The target is the HicB-like antitoxin of toxin-antitoxin system domain-containing protein.

Target sequence: MEYAVQIDREGDAFVVSSRDLPELNSVGYSLDEALTEALDGIETALMIYYMDGKQAIPLPTEAREGEHLINLPAQVAVKIALYNEMIKQKITRAELGRRLHWQQAQVNRLWSLDHSTKLESIEAAFKALDKKIELVVA

Starting binder, a nanobody numbered sequentially along its chain: ELQLVESGGGLVQAGGSLTVSCAASGFPISRFLMHWSRQAPGKERELVATIYRQGSTGYADTVKGRFTISRDNAKNTLYLQMNSLKPEDTAMYYCARFGALYPPYGYWGQGTQVTVSG

The predicted pose of the binder on its target:
Amino acid sequence: MEYAVQIDREGDAFVVSSRDLPELNSVGYSLDEALTEALDGIETALMIYYMDGKQAIPLPTEAREGEHLINLPAQVAVKIALYNEMIKQKITRAELGRRLHWQQAQVNRLWSLDHSTKLESIEAAFKALDKKIELVVA
Amino acid sequence: ELQLVESGGGLVQAGGSLTVSCAASGFPISRFLMHWSRQAPGKERELVATIYRQGSTGYADTVKGRFTISRDNAKNTLYLQMNSLKPEDTAMYYCARFGALYPPYGYWGQGTQVTVSG
């Protein structure tokens, strides 16, 4: 899963934005720093502006000429998929916690995109939604 | 309500030092990319220093090695330590939560004037 970003110069700064995530704004003082920091910017935008239980996270569109692709870590991508499946099924965090017999703090950590969650916990969450994760290595 | 209030500006001699601060309210600065920008008379505003959510920092070449951005998350306050000041550092200094043109994506303070003489 990759979001396309545009990088514009403002003096010495490299300013990052995304057509797919209008709330994303990040910066670096080199191209490499801007690309490195863009992942944290994407995670921040998703957590603050989208992961409120009321709306699906917009999926990435194809990059246009001159855009850069920011590759999401597999765990971030799978948490987005889990969140979007809950929105589709209209399942709340509280209901997921009941199905899993988890305390609220454990459920809430699934929505912290910068928190490492065990794969077994992620699989259990999908199973509670009647879904099976299948992996493809490209 | 979101507020950013800059303070600590003033007149300083070339080669001197000054620290400006920015008190934030309405949001925790630790969860956002925060930065200092400056605008000299007749010039466009420029980004000078950034502190990232995880605590790393970045600087424009014109201030690198002389300026240090930092924050105190418990006081919800952003700082810019400016050393070896030059007359060309004379500007209005603004702290900002970096974002899009509209709240809640971005927000700017009113600024604090730094004037370097000599």

Every structure and binding outcome described here is computed, and none comes from experiment.

What does Ser56→Tyr/Gly58→Tyr do in the binder's CDR2? The mutant is predicted to impair binding severely, so the starting sequence remains the working design. Ser56 only grazes target Glu37, and Gly58 just reaches target Tyr29 and Glu33. The mutant cannot be placed reliably on the target, leaving its new contacts unknown, but large rings may not fit where such small residues sit.

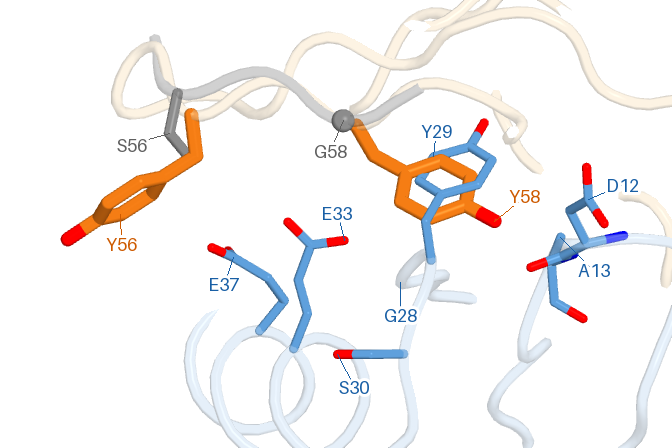
Ser56→Tyr/Gly58→Tyr laid onto the earlier design's pose, with old side chains gray, new ones orange, and target residues including Tyr29, Glu33 and Glu37 blue. The close-ups each come from a single predicted structure, whose polar contacts are dashed; some don't hold up in repeat predictions, and the text doesn't count them.

How does Tyr59→Val/Phe98→Gly fare? It is strongly disfavored by the calculation. In the working design, Tyr59 of CDR2 makes marginal contact with target Tyr29, while Phe98 of CDR3 rests against target Asn25 and Ser26. Both substitutions remove aromatic rings, and glycine also loosens the backbone. With no dependable model of the mutant complex, the cost cannot be assigned to a particular contact.

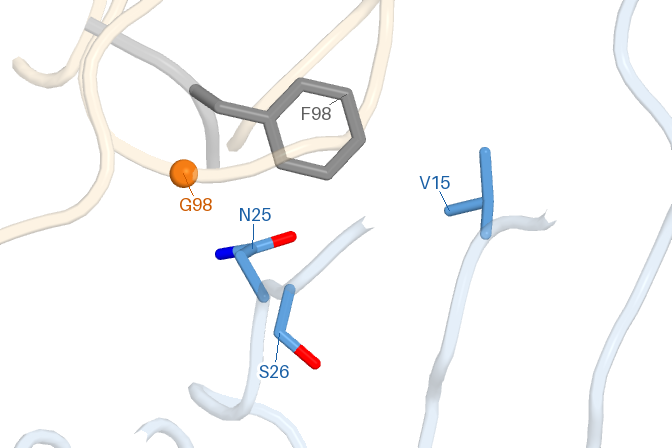
Phe98→Gly beside target Val15, Asn25 and Ser26.

What follows from Tyr52→Arg/Arg97→Gln? Binding is predicted to diminish, and no clear binding geometry emerges. Tyr52 in CDR2 packs against target Val27, Glu33 and Glu37, hydrogen-bonding to Glu33 and the Val27 backbone. Arg97 in CDR3 merely brushes target Tyr49. Arginine might seem a good partner for the glutamates, but it probably cannot reproduce the fit of a rigid ring tipped with a hydroxyl. The substitution at 97 may also contribute.

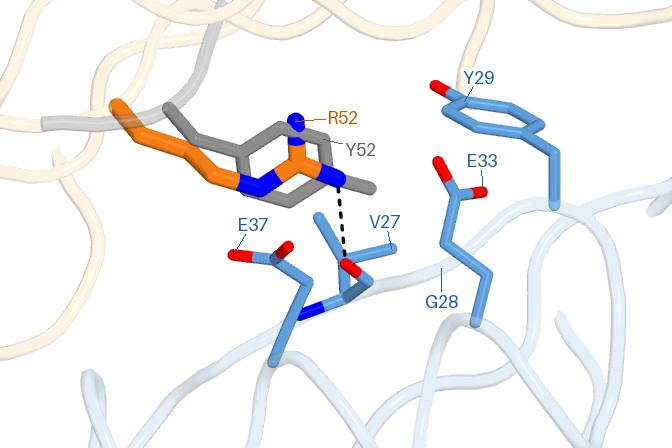
Tyr52→Arg with target Val27, Tyr29, Glu33 and Glu37.

How does the calculation judge Thr50→Tyr/Ala100→Phe? It strongly disfavors the pair. Thr50 in CDR2 lies against target Val27 and Tyr29 and hydrogen-bonds to the latter, whereas Ala100 in CDR3 sits at the fringe of target Pro22 and Asn25. Either new ring could crowd the interface, though the mutant's placement is too uncertain to show this.

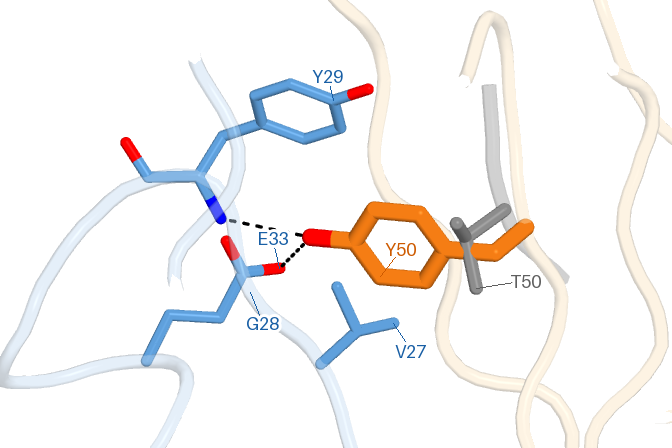
Thr50→Tyr near target Val27, Gly28, Tyr29 and Glu33.

What happens with Phe98→Gly alone? This substitution is predicted to impair binding, though less severely than when paired with Tyr59→Val. Glycine has no side chain to take over the ring's packing against target Asn25 and Ser26, and the mutant has no trustworthy bound model. With CDR3 otherwise unchanged, it appears that nothing makes up for the missing ring.

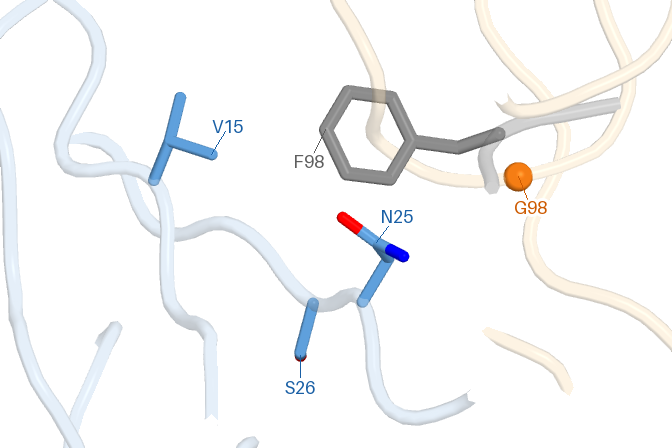
Phe98→Gly laid onto the earlier design's pose, with target Val15, Asn25 and Ser26.

What is the effect of Thr50→Val? It is disfavored by the calculation, which gives no reliable arrangement for the complex. Valine is nearly the same size and shape as threonine but has a methyl in place of the hydroxyl. Since Thr50 both packs against target Tyr29 and hydrogen-bonds to it, a reasonable inference is that this position needs polarity as well as a compact shape.

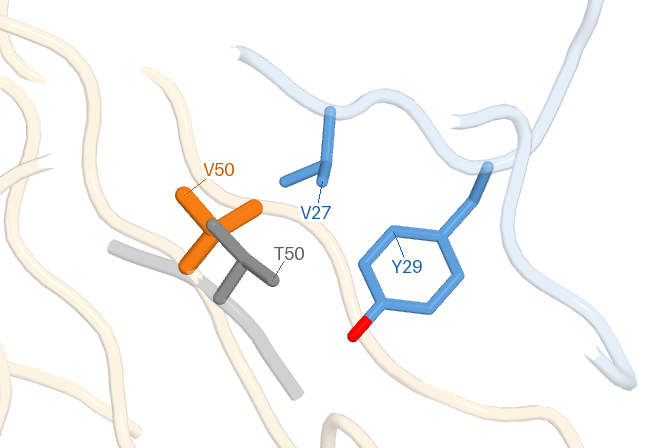
Thr50→Val next to target Val27 and Tyr29.

Where does Tyr52→Phe/Gly99→Met lead? The mutant is predicted to diminish binding greatly. Phenylalanine keeps the ring at 52 but lacks the hydroxyl for bonding to target Glu33 and the Val27 backbone. Methionine adds bulk and restricts the CDR3 backbone where Gly99 lightly meets target Asn25. Either change could be responsible, and the new contacts cannot be read with confidence.

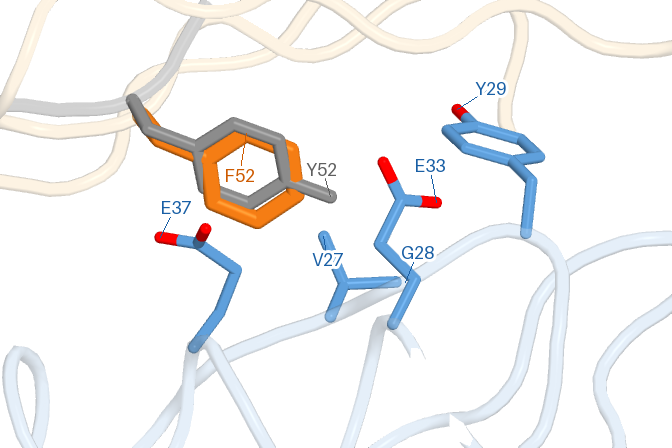
Tyr52→Phe among target Val27, Tyr29, Glu33 and Glu37.

How does Phe32→Ile/Gly58→Lys compare with the working design? It is predicted to impair binding, and its position on the target is unresolved. Phe32 in CDR1 makes a hydrophobic contact with Ile48 on a target helix, which a shorter, branched isoleucine may reach less well. Lysine could in principle pair with target Glu33, but it also needs much more room than Gly58.

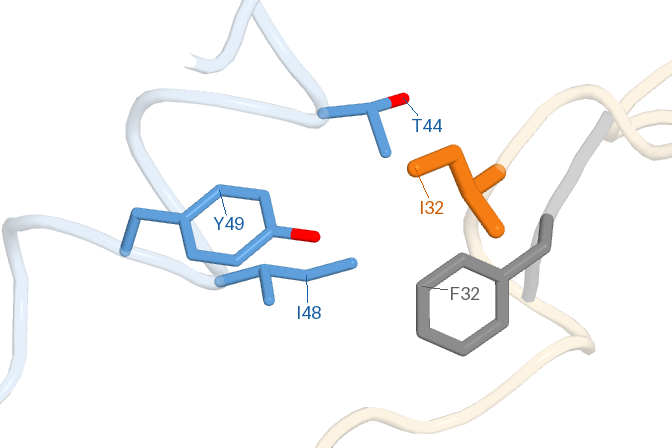
Phe32→Ile facing target Thr44, Ile48 and Tyr49.

What does Ala100→Gly do in CDR3? It is predicted to improve binding, and this mutant becomes the working design. Alanine only skims target Pro22 and Asn25, whereas the glycine backbone hydrogen-bonds to target Asn25, Tyr49 and the backbone of Glu23. Binder Leu101 now packs against target Pro22 and Glu23, and binder Thr62 gains a backbone hydrogen bond to target Asp12. Removing the methyl probably lets the loop bend or approach so that its main chain meets these polar partners.

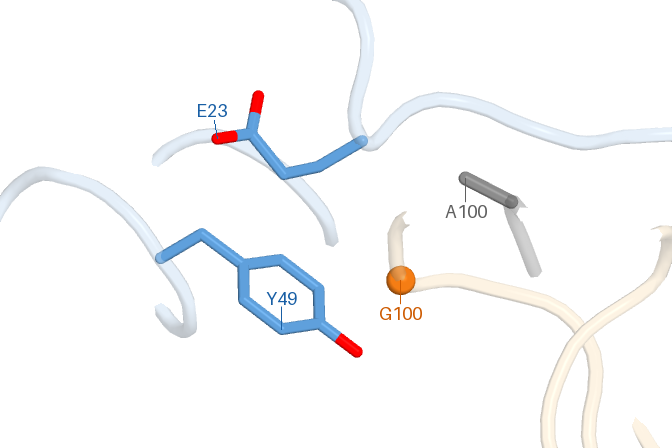
Ala100→Gly with target Glu23 and Tyr49, the old binder laid onto the new pose.

With Gly100 in place, what comes of Tyr52→Ala/Leu101→Val? The calculation heavily disfavors this mutant and yields no convincing complex. Alanine removes the ring that lies against target Glu33 and Glu37, along with the hydroxyl that can reach the Val27 backbone. Valine shortens the side chain resting on target Pro22 and Glu23. Packing plausibly suffers in both CDR2 and CDR3, though their shares cannot be separated.

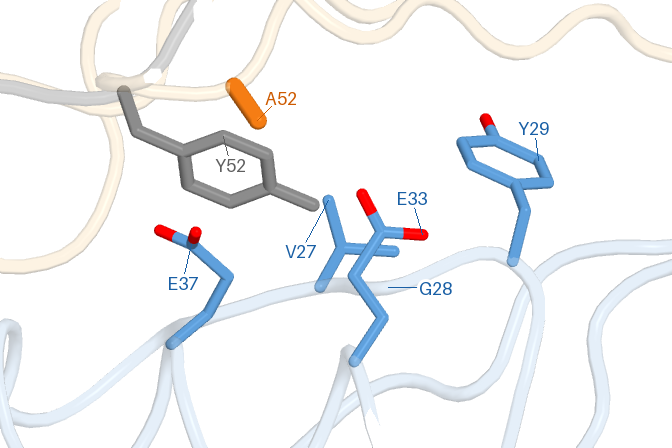
Tyr52→Ala beside target Val27, Glu33 and Glu37.

What about Tyr52→Arg/Tyr105→Leu? Predicted binding is sharply diminished, with no well-defined docking position. In the working design, Tyr105 of CDR3 hydrogen-bonds to target Glu10 and packs against Glu10 and Val15, and a leucine side chain cannot supply that bond. Arginine at 52 again appears in a disfavored pair, suggesting that charge complementarity is a poor substitute for tyrosine's fit, although neither mutant isolates it.

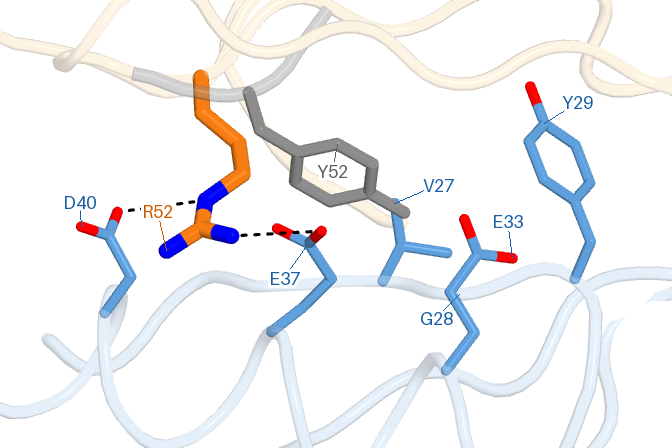
Tyr52→Arg near target Val27, Glu33, Glu37 and Asp40.

How does Phe32→Leu fare on its own? It is predicted to impair binding. Leucine preserves hydrophobic character opposite target Ile48 but gives up the broad, flat face of phenylalanine. The modelled complex is too uncertain to show what leucine touches, yet the result suggests that shape or reach matters here beyond simple greasiness.

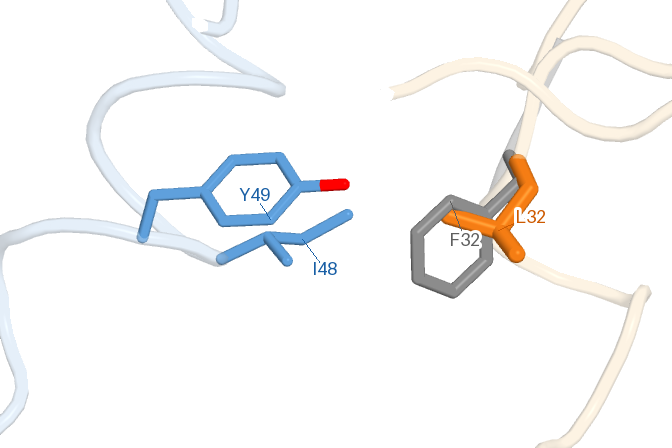
Phe32→Leu opposite target Ile48 and Tyr49.

What does Phe98→Arg/Tyr105→Trp bring to CDR3? The pair is strongly disfavored by the calculation. Phe98 contacts target Asn25 and Val27 in the working design, so arginine would bring a charge to an uncharged patch. Tryptophan is bulkier than Tyr105 and lacks its hydroxyl for bonding to target Glu10. Both are plausible costs, but there is no secure structure to distinguish them.

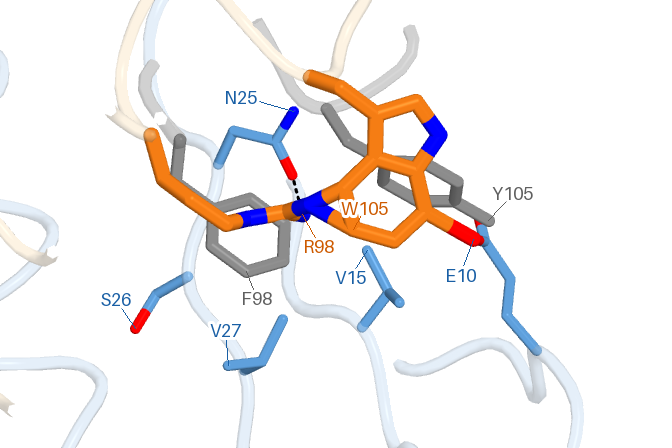
Phe98→Arg/Tyr105→Trp with target Glu10, Val15, Asn25, Ser26 and Val27.

What results from Phe32→Ser/Tyr59→Lys? The mutant is predicted to diminish binding. Ser32 retains only a glancing contact with target Ile48, while Lys59 stays as peripheral to target Tyr29 as the tyrosine it replaces. Binder Ala49 gains a backbone hydrogen bond to target Tyr29, which is evidently not enough. Lost hydrophobic packing at 32 is the likelier cause, in keeping with the leucine mutant.

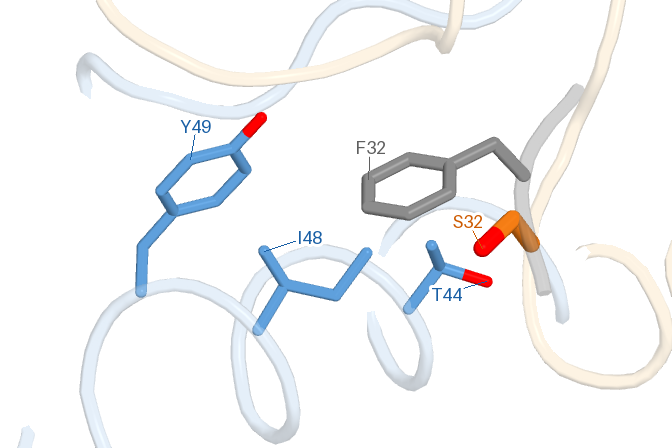
Phe32→Ser alongside target Thr44, Ile48 and Tyr49.

How does the calculation treat Phe98→Gly/Pro103→Ser? This pair is predicted to boost binding greatly, and both substitutions join Gly100 in the working design. Gly98 gives up the ring's packing against target Asn25 and Val27 and scarcely reaches Asn25. Ser103 hydrogen-bonds to that same asparagine, whereas proline has no consistent target contact.

Contacts shift elsewhere too. Binder Phe32 adds packing against target Thr44, and the framework engages target Tyr29 through Leu47 packing and an Ala49 backbone hydrogen bond. Binder Ala60 and Asp61 lose their contacts with target Asp12, sacrificing packing and a hydrogen bond but separating like charges. Since Phe98→Gly alone is disfavored in the starting sequence, context seems decisive: with Gly100 and Ser103, a more flexible CDR3 may let the binder settle differently. Neither new substitution can take the credit alone.

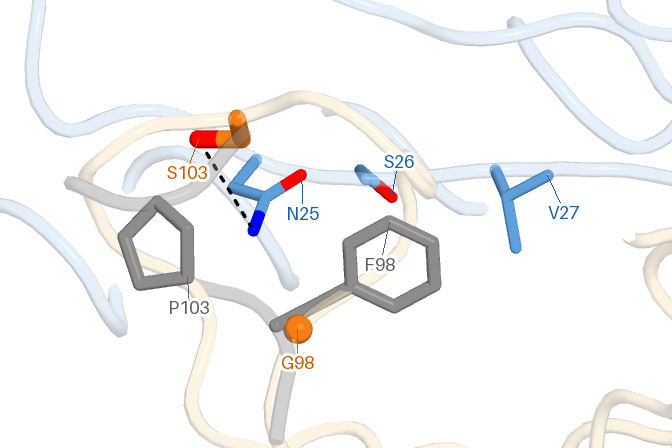
Phe98→Gly/Pro103→Ser beside target Asn25, Ser26 and Val27.

What is the effect of Thr57→Arg/Gly106→Thr? It is favored by the calculation, and the working design takes on both substitutions. Thr106 in CDR3 turns glycine's faint contact with target Asn25 into a hydrogen bond, while Arg57 in CDR2, like the threonine before it, hardly meets target Glu33. Binder Tyr105 gains packing against target Asn25, although Ser103 loses its bond to that residue and binder Thr50 its packing against target Val27. The new hydroxyl may suit the asparagine's amide, and arginine may add longer-range attraction to the acidic surface, but neither is tested separately.

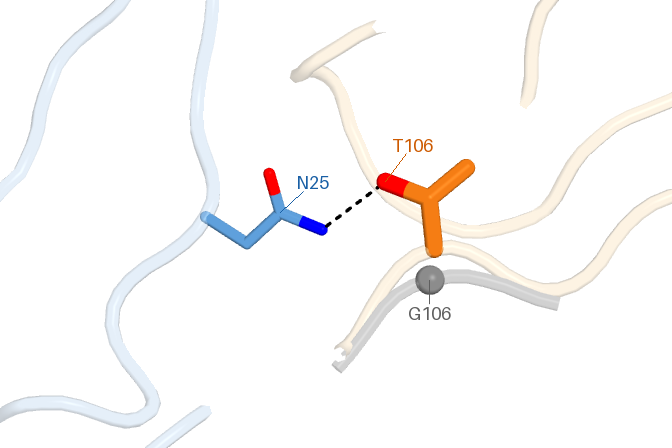
Gly106→Thr next to target Asn25.

What happens with Leu33→Trp/Tyr102→Phe? Binding is predicted to be severely impaired, so neither substitution is kept. Leu33 in CDR1 lies against target Ser26 and Val27. Tryptophan keeps the Ser26 contact but trades Val27 for target Glu37, Asp40, Gly41 and Thr44, hydrogen-bonding to Glu37. In CDR3, Phe102 packs against target Glu10 just as tyrosine does.

Although binder Thr50 regains target Val27, other neighbors suffer: Phe32 loses target Thr44, Tyr52 its bond to the target Val27 backbone, and Arg53 its backbone bond to target Asp40. Binder Asp61 again bonds through its backbone to target Asp12, bringing like charges together. The large indole probably wins its own contacts by displacing those around it.

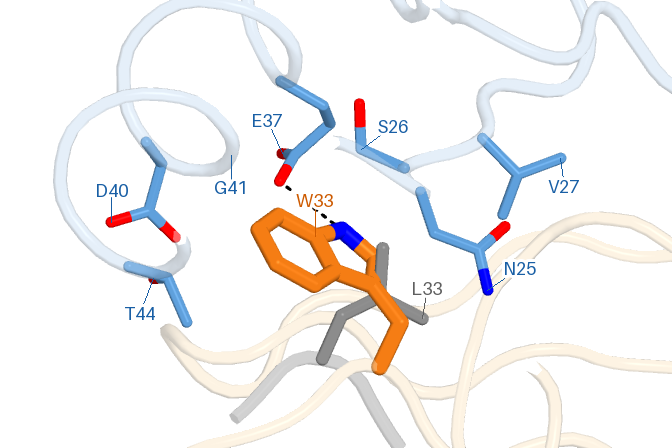
Leu33→Trp among target Ser26, Val27, Glu37, Asp40, Gly41 and Thr44.

The best design overall carries Thr57→Arg/Phe98→Gly/Ala100→Gly/Pro103→Ser/Gly106→Thr and is predicted to bind far better than the starting nanobody.

Its sequence: ELQLVESGGGLVQAGGSLTVSCAASGFPISRFLMHWSRQAPGKERELVATIYRQGSRGYADTVKGRFTISRDNAKNTLYLQMNSLKPEDTAMYYCARGGGLYSPYTYWGQGTQVTVSG

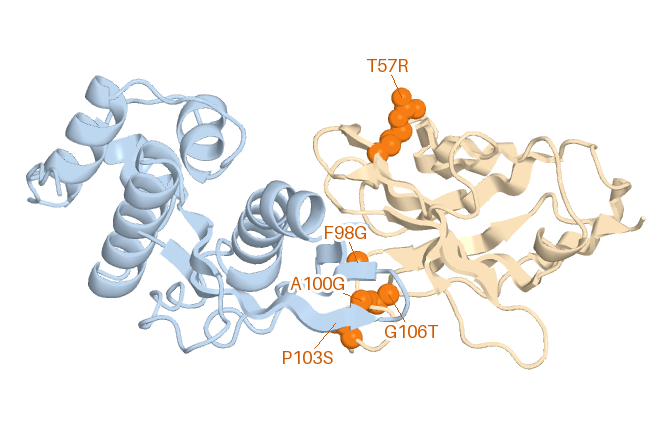
The whole final complex, with the target pale blue, the binder pale orange, and side chains that differ from the start as orange spheres.

Against this target, the predictions favor a CDR2 that combines close packing with hydrogen bonds. Position 50 suits a small hydroxyl-bearing side chain beside target Tyr29. Tyrosine at 52 spans the target's Val27 backbone and its helical Glu33 and Glu37, and every mutant replacing it is disfavored, though each carries a second substitution. Binder Arg53, never varied, forms modelled salt bridges with target Asp40, Glu43 and Asp114. In CDR1, the preference is for an aromatic ring at 32 against target Thr44 and Ile48, and a moderately sized hydrophobic residue at 33 against target Ser26 and Val27.

In CDR3, the predictions favor small, flexible or polar residues around target Asn25, which bonds to binder Thr106 and the backbones of Gly99 and Gly100. Larger binder side chains pack on either side, Leu101 and Tyr102 against target Glu10, and Tyr105 against target Pro22, Glu23, Asn25 and Tyr49. Glycine at 98 is favored only in designs that also carry Gly100 and Ser103.

The calculations argue against shrinking binder Phe32 or removing the hydroxyl at 50. With less certainty, because the evidence comes from paired substitutions, they also argue against replacing Tyr52 or putting bulky rings at binder positions 33, 50, 56, 58 and 100.